Minibinder design against an HNH domain-containing protein

A phenylalanine on a strand marks this site on an HNH domain-containing protein from a Dehalococcoidia bacterium. The starting 80-residue minibinder gathers side chains from its second and third helices around that ring and a nearby tyrosine.

Target sequence: MAMKACQVCGYSGTSGNLELHHIVPAEISEQAGIPESQTFWLCPSCHREVHSWYNTKVARSTYDLKDKRFRPMSGLELVREYTATFSSFLNYKGYNPSIRLDIDP

Starting binder sequence: GEEELDALIEQSDNPEFIEDMRIFVENVLEMKEEFEKKGLKSRKRVFLSRAMKYLRQMLRDYPAEERDEMPRAFDKVINQ

Co-folded model of the target and the binder:
């Protein structure tokens, strides 16, 4: 039912040419030693957009207050970074989950 | 420039804040320069936006009366 449409823009197409997007890249989850992240089914356009969004928004370093220097993010920090960045992408696209269907107004 | 930001930092009567802020700013400027040398415009933009966030967090952690002025001065320094 919901799997036949892009979970971001609602595009359904005739045969559902959707691509599976892991919120956190599988390589990052694997390096962090944690299970695969939540996934979304996206049309090719949204899938390319979210990758572009990540390339321009995901921070790779953090400031270590103890050592007073920037350092690379750990795997768990990157997981949080990608998750937050995906949330900002959803807000940017105006995402409203279909399961809520706000039809009262 | 840097002189305006440095003057604001020095107005604090907390020597730990002065030292920590100077080190932080130096680290940000060093990273900014490295991104510029490598032509990494997108990485630089993301990094500088995140550096502003860390500045604001440091300002919350220290009792400082210059909280409102420092972000503007810092923004001028990192966008030069």
């Amino acid at each position: 039912m919901a799997m036949k449409a892009c979970q971001v823009c609602g595009y359904s197409g005739t045969s559902g040419n959707l691509e599976l997007h892991h919120i956190v890249p599988a390589e990052i989850s694997e390096q962090a030693g944690i299970p695969e992240s939540q996934t979304f089914w996206l049309c090719p356009s949204c899938h390319r957009e979210v990758h572009s969004w990540y390339n321009t928004k995901v921070a790779r370093s953090t400031y270590d207050l103890k050592d007073k220097r920037f350092r690379p993010m750990s795997g768990l920090e990157l997981v949080r970074e990608y998750t937050a960045t995906f949330s900002s992408f959803l807000n940017y696209k105006g995402y409203n989950p279909s399961i809520r269907l706000d039809i009262d107004p | 420039g840097e002189e305006e930001l440095d003057a604001l930092i020095e107005q604090s009567d907390n020597p730990e804040f002065i030292e920590d802020m100077r080190i932080f700013v130096e680290n940000v400027l060093e990273m900014k320069e490295e991104f510029e040398k490598k032509g990494l415009k997108s990485r630089k933009r993301v990094f500088l936006s995140r550096a502003m966030k860390y500045l604001r967090q440091m300002l919350r952690d220290y009792p400082a009366e210059e909280r409102d002025e420092m972000p503007r001065a810092f923004d001028k320094v990192i966008n030069q």

All structures and effects here are model predictions, untested by experiment. Substitutions are always in the binder, where position 10 lies in helix 1, positions 20 to 31 in helix 2, and 42 to 61 in helix 3. Each design is made from and compared with the running best, initially the starting binder.

Design 1. Q: Binder Asn27, Met31 and Phe47 surround target Phe70, and Asn27 also hydrogen-bonds to the target's Lys68 backbone. What happens to binding with asparagine 27 to tyrosine, methionine 31 to phenylalanine and phenylalanine 47 to methionine? A: It probably deteriorates sharply. No reliable bound arrangement emerges; two new rings may crowd Phe70.

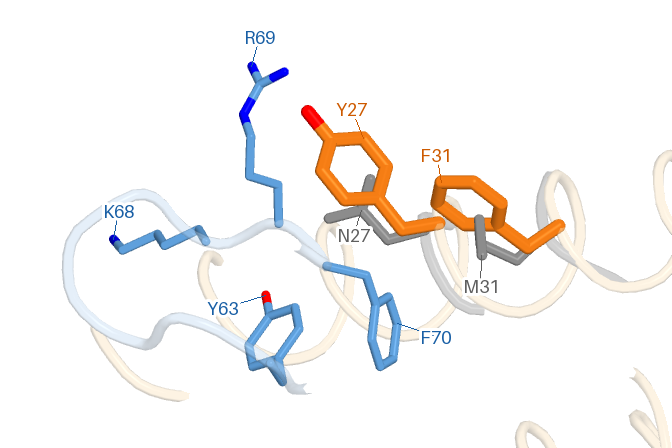
Asparagine 27 to tyrosine and methionine 31 to phenylalanine, overlaid on the earlier pose near target Tyr63, Lys68 and Phe70, with old side chains gray, new ones orange and target residues blue. Each close-up shows one of several predicted models, with close polar atoms joined by dashes; the text follows the consensus of the predictions, so the two can differ.

Design 2. Q: How is binding affected by asparagine 27 to phenylalanine, arginine 43 to glutamine and methionine 58 to isoleucine? The asparagine bonds to target Lys68, the arginine sits near target Arg60, and the methionine grazes target Leu65. A: Very negatively, the model predicts. Docking becomes uncertain, perhaps again because a ring is too bulky at 27.

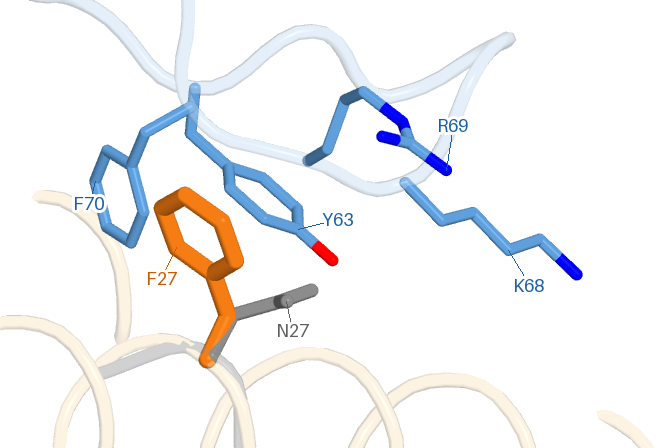
Asparagine 27 to phenylalanine, overlaid on the earlier pose near target Tyr63, Lys68 and Phe70.

Design 3. Q: Verdict on serine 42 to arginine, arginine 50 to glutamine and glutamine 57 to asparagine? The serine brushes target Asn55 and Thr56, Arg50 meets target Ala59 and salt-bridges Glu81, and Gln57 has no steady partner. A: Detrimental, by prediction. The binder cannot be placed with confidence, and no single substitution can be blamed.

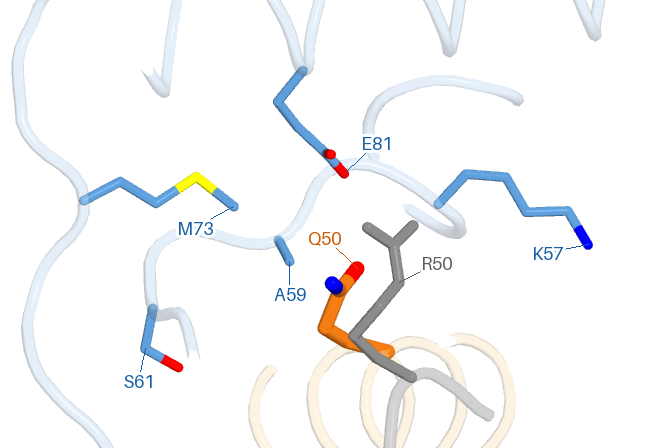
Arginine 50 to glutamine, with target Ala59, Met73 and Glu81.

Design 4. Q: Say we engineer in aspartate 20 to glutamine, methionine 31 to phenylalanine and arginine 50 to tyrosine, replacing partners of target Lys68, Phe70 and Glu81 respectively. Gain, loss or no real change? A: A large predicted loss. No dependable complex appears; removing both salt bridges at once may contribute.

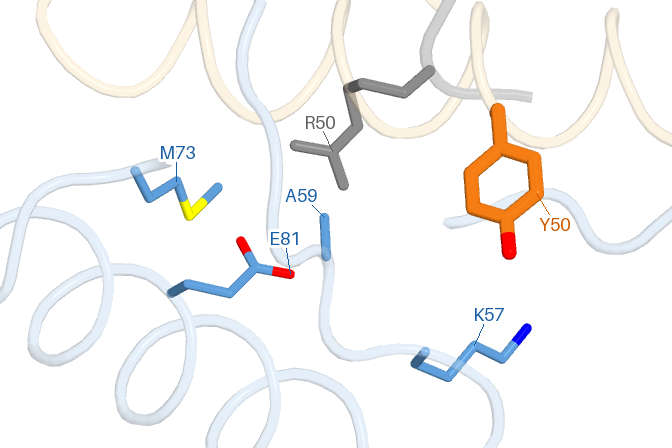
Arginine 50 to tyrosine, with target Ala59, Met73 and Glu81.

Design 5. Q: What do asparagine 27 to glycine and tyrosine 54 to arginine do to affinity? Both old residues touch target Tyr63 and Phe70, and they hydrogen-bond to target Lys68 and Thr62 respectively. A: Nothing meaningful; predicted affinity holds steady, and neither is kept. Gly27 only grazes Phe70, while Arg54 leans on target Leu65. Binder Phe24 now reaches Phe70 and binder Arg43 bonds to the target's Val58 backbone, possibly offsetting the lost hydrogen bonds.

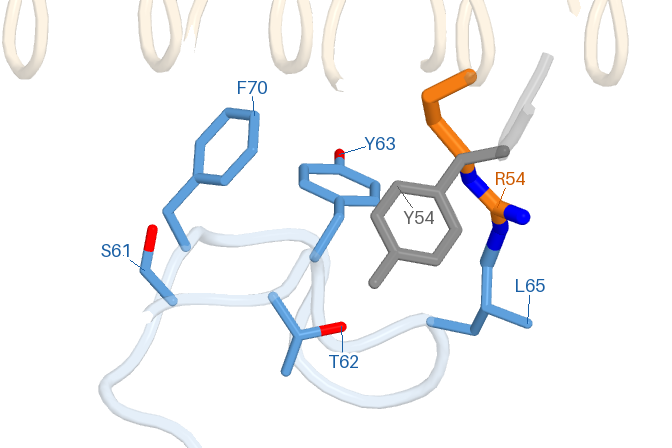
Tyrosine 54 to arginine, with target Thr62, Tyr63, Leu65 and Phe70.

Design 6. Q: Binder Phe24 rests on target Tyr63, Met31 on target Phe70, and Arg43 lies near target Arg60. Do phenylalanine 24 to serine, methionine 31 to phenylalanine and arginine 43 to aspartate undermine the running best? A: Yes, severely, in the prediction. The bound position is unresolved. Lost ring packing may outweigh any benefit of an acid near Arg60.

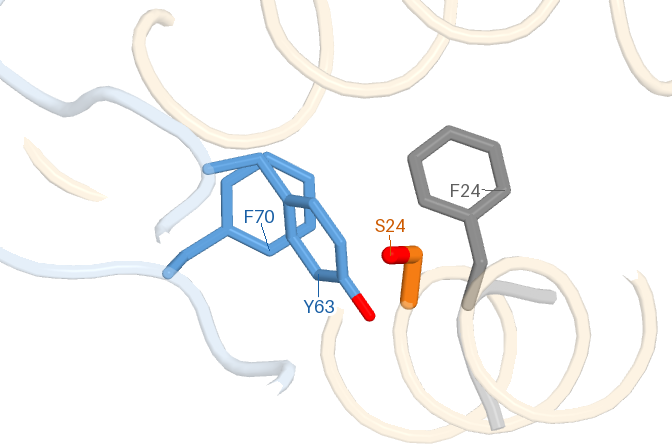
Phenylalanine 24 to serine, overlaid on the earlier pose near target Tyr63 and Phe70.

Design 7. Q: What happens to binding with phenylalanine 24 to leucine, serine 42 to leucine and arginine 50 to alanine? The phenylalanine meets target Tyr63, the serine skims Thr56, and the arginine pairs with Glu81. A: It probably deteriorates greatly. The model settles on no placement; smaller side chains at 24 and 50 plausibly cover too little target surface.

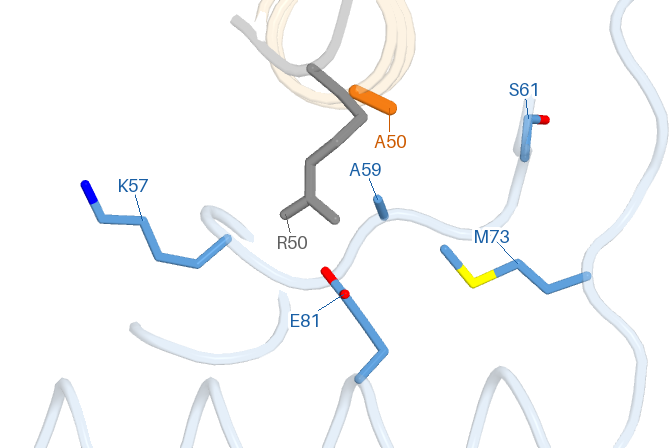
Arginine 50 to alanine, with target Ala59, Met73 and Glu81.

Design 8. Q: How is binding affected by aspartate 20 to asparagine, arginine 43 to methionine and arginine 50 to glycine, whose old charges face target Lys68, Arg60 and Glu81 respectively? A: Negatively, as modelled. No trustworthy contacts can be read. Neither salt bridge can survive, and glycine may also loosen helix 3.

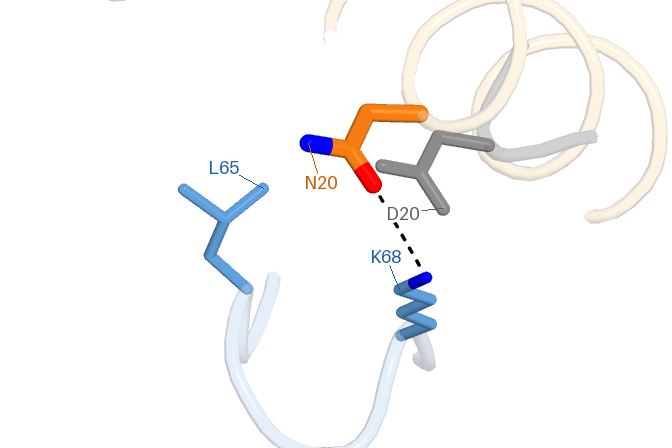
Aspartate 20 to asparagine, with target Leu65 and Lys68.

Design 9. Q: Verdict on asparagine 27 to glutamine, valine 46 to isoleucine and arginine 50 to glutamine? The asparagine bonds to target Lys68, the valine sits against target Thr56, Lys57 and Ala59, and the arginine pairs with target Glu81. A: Predicted to be detrimental. The docking is too uncertain for contacts to explain why.

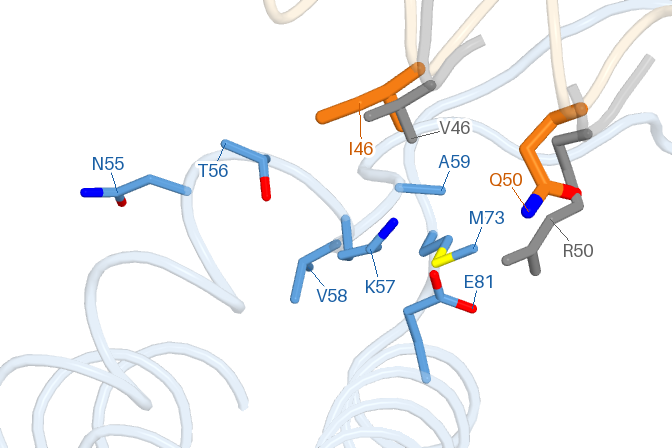
Valine 46 to isoleucine and arginine 50 to glutamine, with target Thr56, Lys57, Ala59 and Glu81.

Design 10. Q: Say we introduce phenylalanine 24 to isoleucine, valine 28 to isoleucine and valine 46 to glycine, where the old residues touch target Tyr63, Phe70 and the Thr56 patch respectively. Gain, loss or no real change? A: A heavy computed loss. No convincing complex forms. Glycine leaves nothing to pack at 46, one likely cost among the three changes.

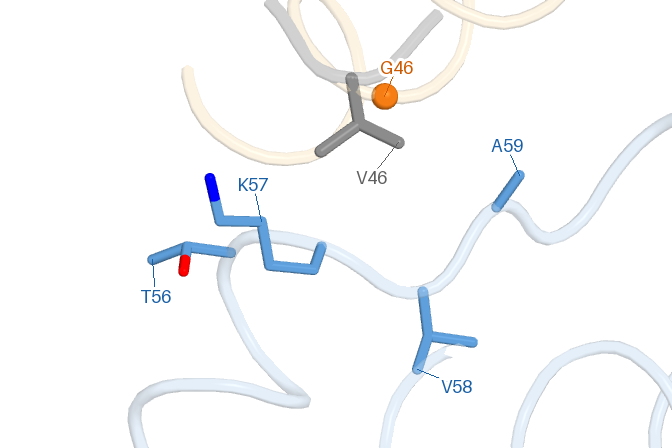
Valine 46 to glycine, overlaid on the earlier pose near target Thr56, Lys57 and Ala59.

Design 11. Q: What do phenylalanine 24 to leucine, methionine 31 to leucine and tyrosine 54 to glycine do to affinity? Together the old residues cover target Thr62, Tyr63 and Phe70. A: They lower predicted affinity steeply. The binder finds no assured position, perhaps because two rings and a hydrogen bond vanish together.

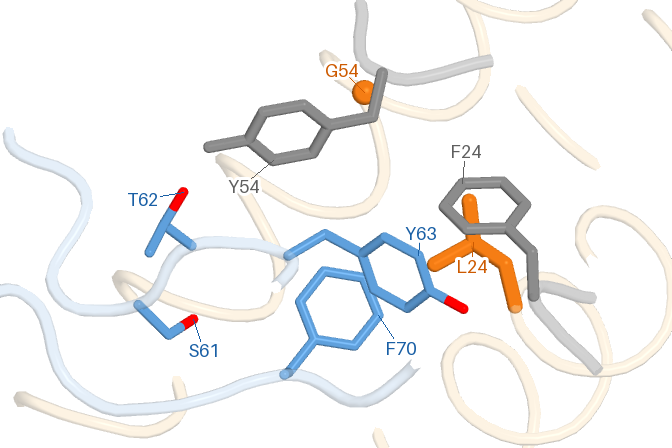
Tyrosine 54 to glycine and phenylalanine 24 to leucine, overlaid on the earlier pose near target Thr62, Tyr63 and Phe70.

Design 12. Q: Do aspartate 20 to lysine, arginine 43 to alanine and arginine 50 to asparagine undermine the running best? The originals face target Lys68, Arg60 and Glu81 respectively. A: Yes, predicted binding falls a long way. The complex is poorly defined; lysine at 20 may turn attraction to Lys68 into repulsion.

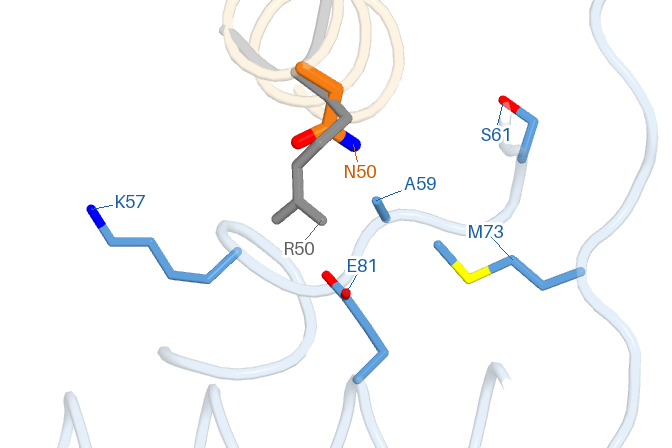
Arginine 50 to asparagine, overlaid on the earlier pose near target Ala59, Met73 and Glu81.

Design 13. Q: What happens to binding with phenylalanine 24 to methionine, valine 46 to alanine and phenylalanine 47 to tryptophan, replacing partners of target Tyr63, the Thr56 patch and Phe70 respectively? A: It probably deteriorates drastically. No clear docking results. Alanine may underfill its space while tryptophan overfills another.

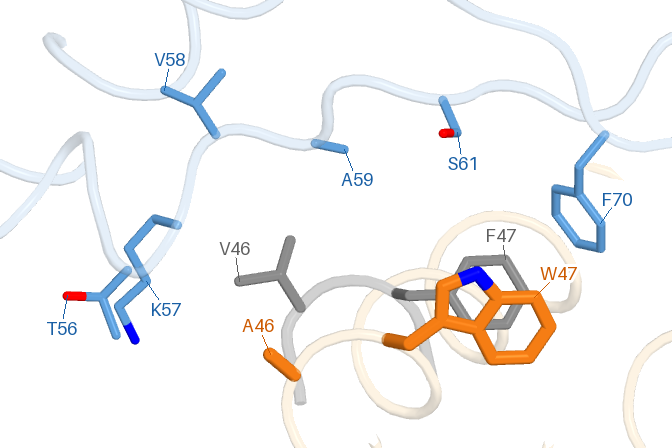
Valine 46 to alanine and phenylalanine 47 to tryptophan, with target Thr56, Ala59 and Phe70.

Design 14. Q: How is binding affected by tyrosine 54 to aspartate and aspartate 61 to glutamate? The tyrosine hydrogen-bonds to target Thr62 and lies against Thr62, Tyr63 and Phe70; binder Asp61 has no steady partner. A: Positively, the model predicts, and this becomes the running best. Asp54 keeps the Thr62 bond and adds one to the Tyr63 backbone, while the longer Glu61 reaches target Leu65. Binder Arg50 gains a bond to Thr62 and contact with target Met73, and binder Met58 meets Tyr63. A short hydrogen-bond acceptor may let helix 3 settle closer to the strand, though neither substitution is tested alone.

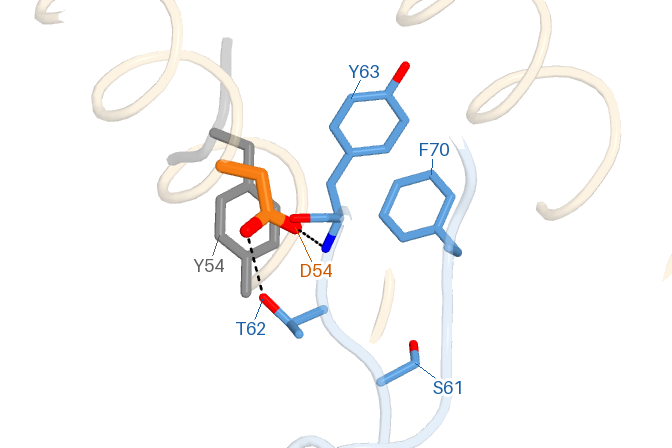
Tyrosine 54 to aspartate, with target Thr62, Tyr63 and Phe70.

Design 15. Q: Verdict on isoleucine 23 to glutamate, phenylalanine 47 to valine and arginine 50 to isoleucine? Ile23 touches target Lys68, Phe47 target Phe70, and Arg50 target Ala59, Thr62, Met73 and Glu81. A: Strongly detrimental, by prediction. The binder's placement becomes unreliable. Valine may fall short of Phe70, and an isoleucine side chain cannot hydrogen-bond to Thr62.

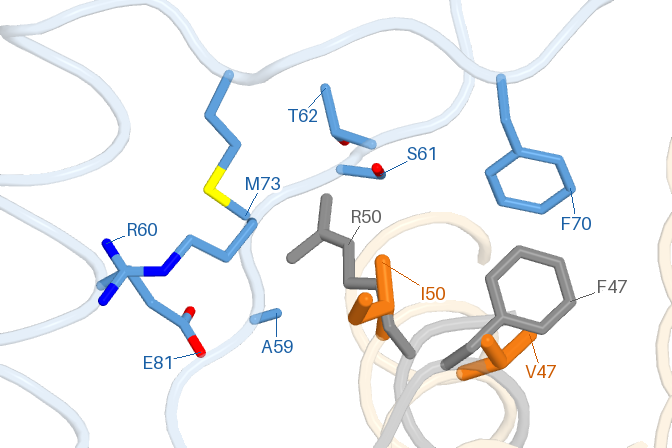
Arginine 50 to isoleucine and phenylalanine 47 to valine, with target Thr62, Phe70, Met73 and Glu81.

Design 16. Q: Say we engineer in glutamate 10 to glycine and isoleucine 23 to glutamate. Glu10 has no lasting target contact, while Ile23 lies along target Lys68. Gain, loss or no real change? A: A predicted loss. Gly10 still has no partner, and Glu23 touches Lys68 without forming a salt bridge. The lysine's hydrocarbon stem may prefer a nonpolar neighbour, or glycine may weaken helix 1.

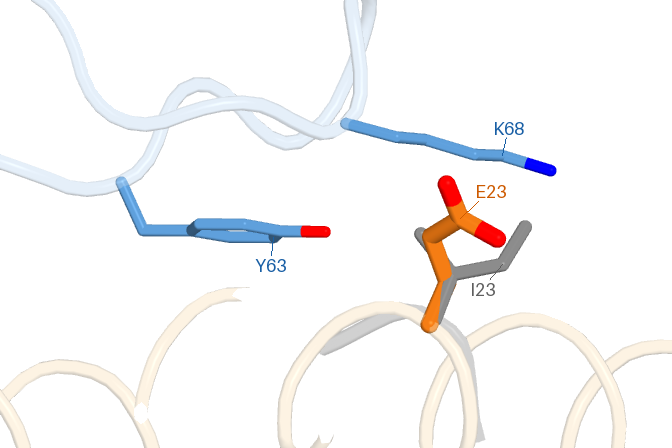
Isoleucine 23 to glutamate, with target Tyr63 and Lys68.

Design 17. Q: What do serine 42 to isoleucine, valine 46 to isoleucine and methionine 58 to isoleucine do to affinity? The serine brushes target Thr56, the valine covers target Thr56, Lys57 and Ala59, and the methionine meets target Tyr63 and Leu65. A: They raise predicted affinity, and all three carry forward. Ile46 and Ile58 keep those partners, Ile42 lightly touches target Asn55 and Thr56, and binder Asp20 gains contact with Leu65. A snugger nonpolar fit is plausible, but such similar contacts explain little.

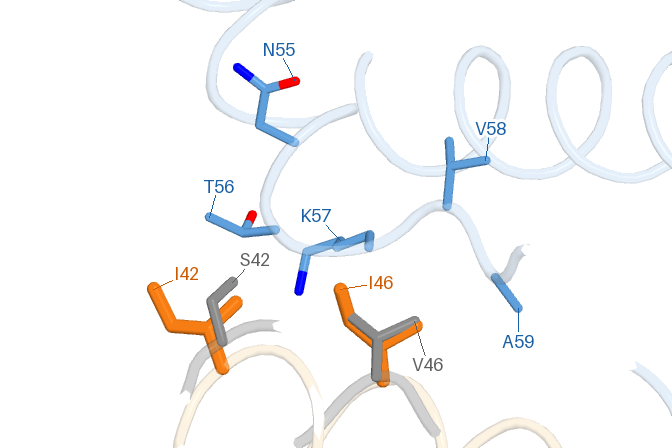
Valine 46 to isoleucine and serine 42 to isoleucine, with target Asn55, Thr56, Lys57 and Ala59.

Design 18. Q: Do isoleucine 23 to leucine, aspartate 54 to methionine and tyrosine 62 to methionine undermine the running best? Ile23 touches target Lys68, Asp54 bonds to target Thr62 and the Tyr63 backbone, and binder Tyr62, in a loop, has no steady partner. A: Yes, badly, as computed. Leu23 keeps its contact and Met62 gains none. Met54 rests against Thr62 and Tyr63 without either hydrogen bond, while binder Asp20 loses target Leu65 and Arg50 loses target Met73. The missing bonds seem the likeliest cause.

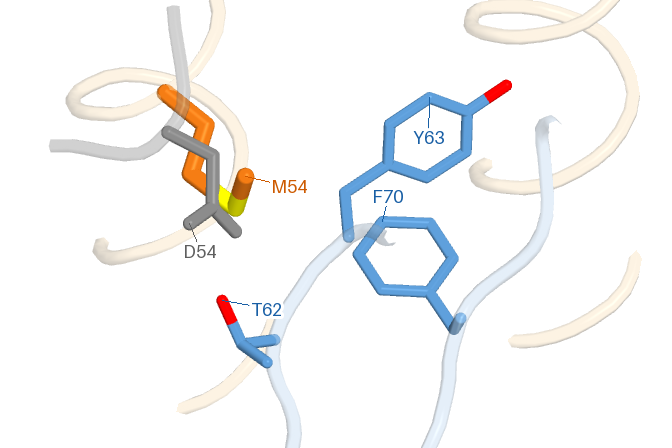
Aspartate 54 to methionine, with target Thr62, Tyr63 and Phe70.

Design 19. Q: What happens to binding with asparagine 27 to glutamine, serine 49 to arginine and arginine 50 to glutamine? Asn27 meets target Tyr63, Phe70 and the Lys68 backbone, Ser49 has no steady partner, and Arg50 touches target Ala59 and Met73 and salt-bridges Glu81. A: It probably improves, and all three are kept. Gln27 retains the backbone bond and Phe70 contact. Gln50 keeps its packing and trades the salt bridge for a hydrogen bond to target Thr62, against which binder Asp54 now also packs. That fit may outweigh placing Arg49 near the like charge of target Lys57. Both glutamines also appear in design 9, so their value seems to depend on the surrounding residues.

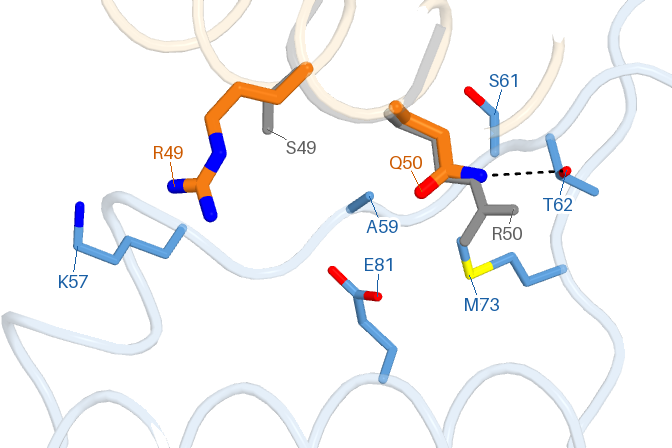
Arginine 50 to glutamine and serine 49 to arginine, with target Lys57, Thr62, Met73 and Glu81.

Design 19 is the overall best, combining its substitutions with those of designs 14 and 17, and is predicted to bind far better than the start.

Final binder sequence: GEEELDALIEQSDNPEFIEDMRIFVEQVLEMKEEFEKKGLKIRKRIFLRQAMKDLRQILREYPAEERDEMPRAFDKVINQ

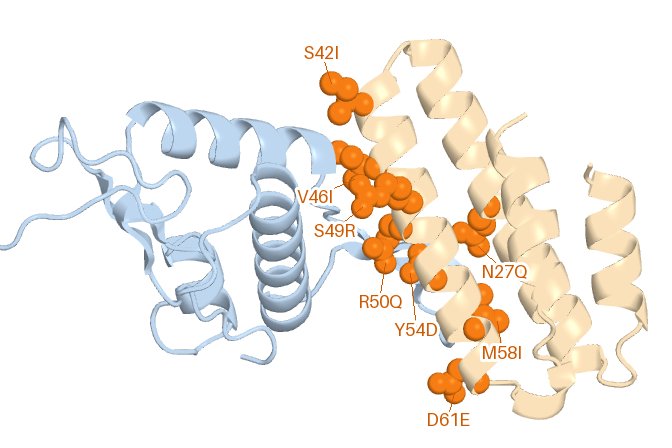
The final complex, with the target pale blue, the binder pale orange and side chains that differ from the start as orange spheres.

The predictions favor hydrogen bonds to the target's strands, surrounded by nonpolar packing. A short acceptor, binder Asp54, engages target Thr62 and the Tyr63 backbone, while amides at 50 and 27 bond to Thr62 and the Lys68 backbone. Binder Phe24, Val28 and Phe47 cover the target's Tyr63 and Phe70 rings. Isoleucines at 42 and 46 suit the patch around target Thr56, and binder Ile58 and Glu61 reach target Leu65. Target Lys68 is best met by an acid at 20 and a nonpolar side chain at 23, whereas the salt bridge to target Glu81 is dispensable in the final setting.

The predictions disfavor rings at binder positions 27 and 31, smaller side chains at 24, 46 and 47, glycine or methionine at 54, glutamate at 23 and loss of the acid at 20. Because every design changes several residues, these preferences remain inferences from combinations.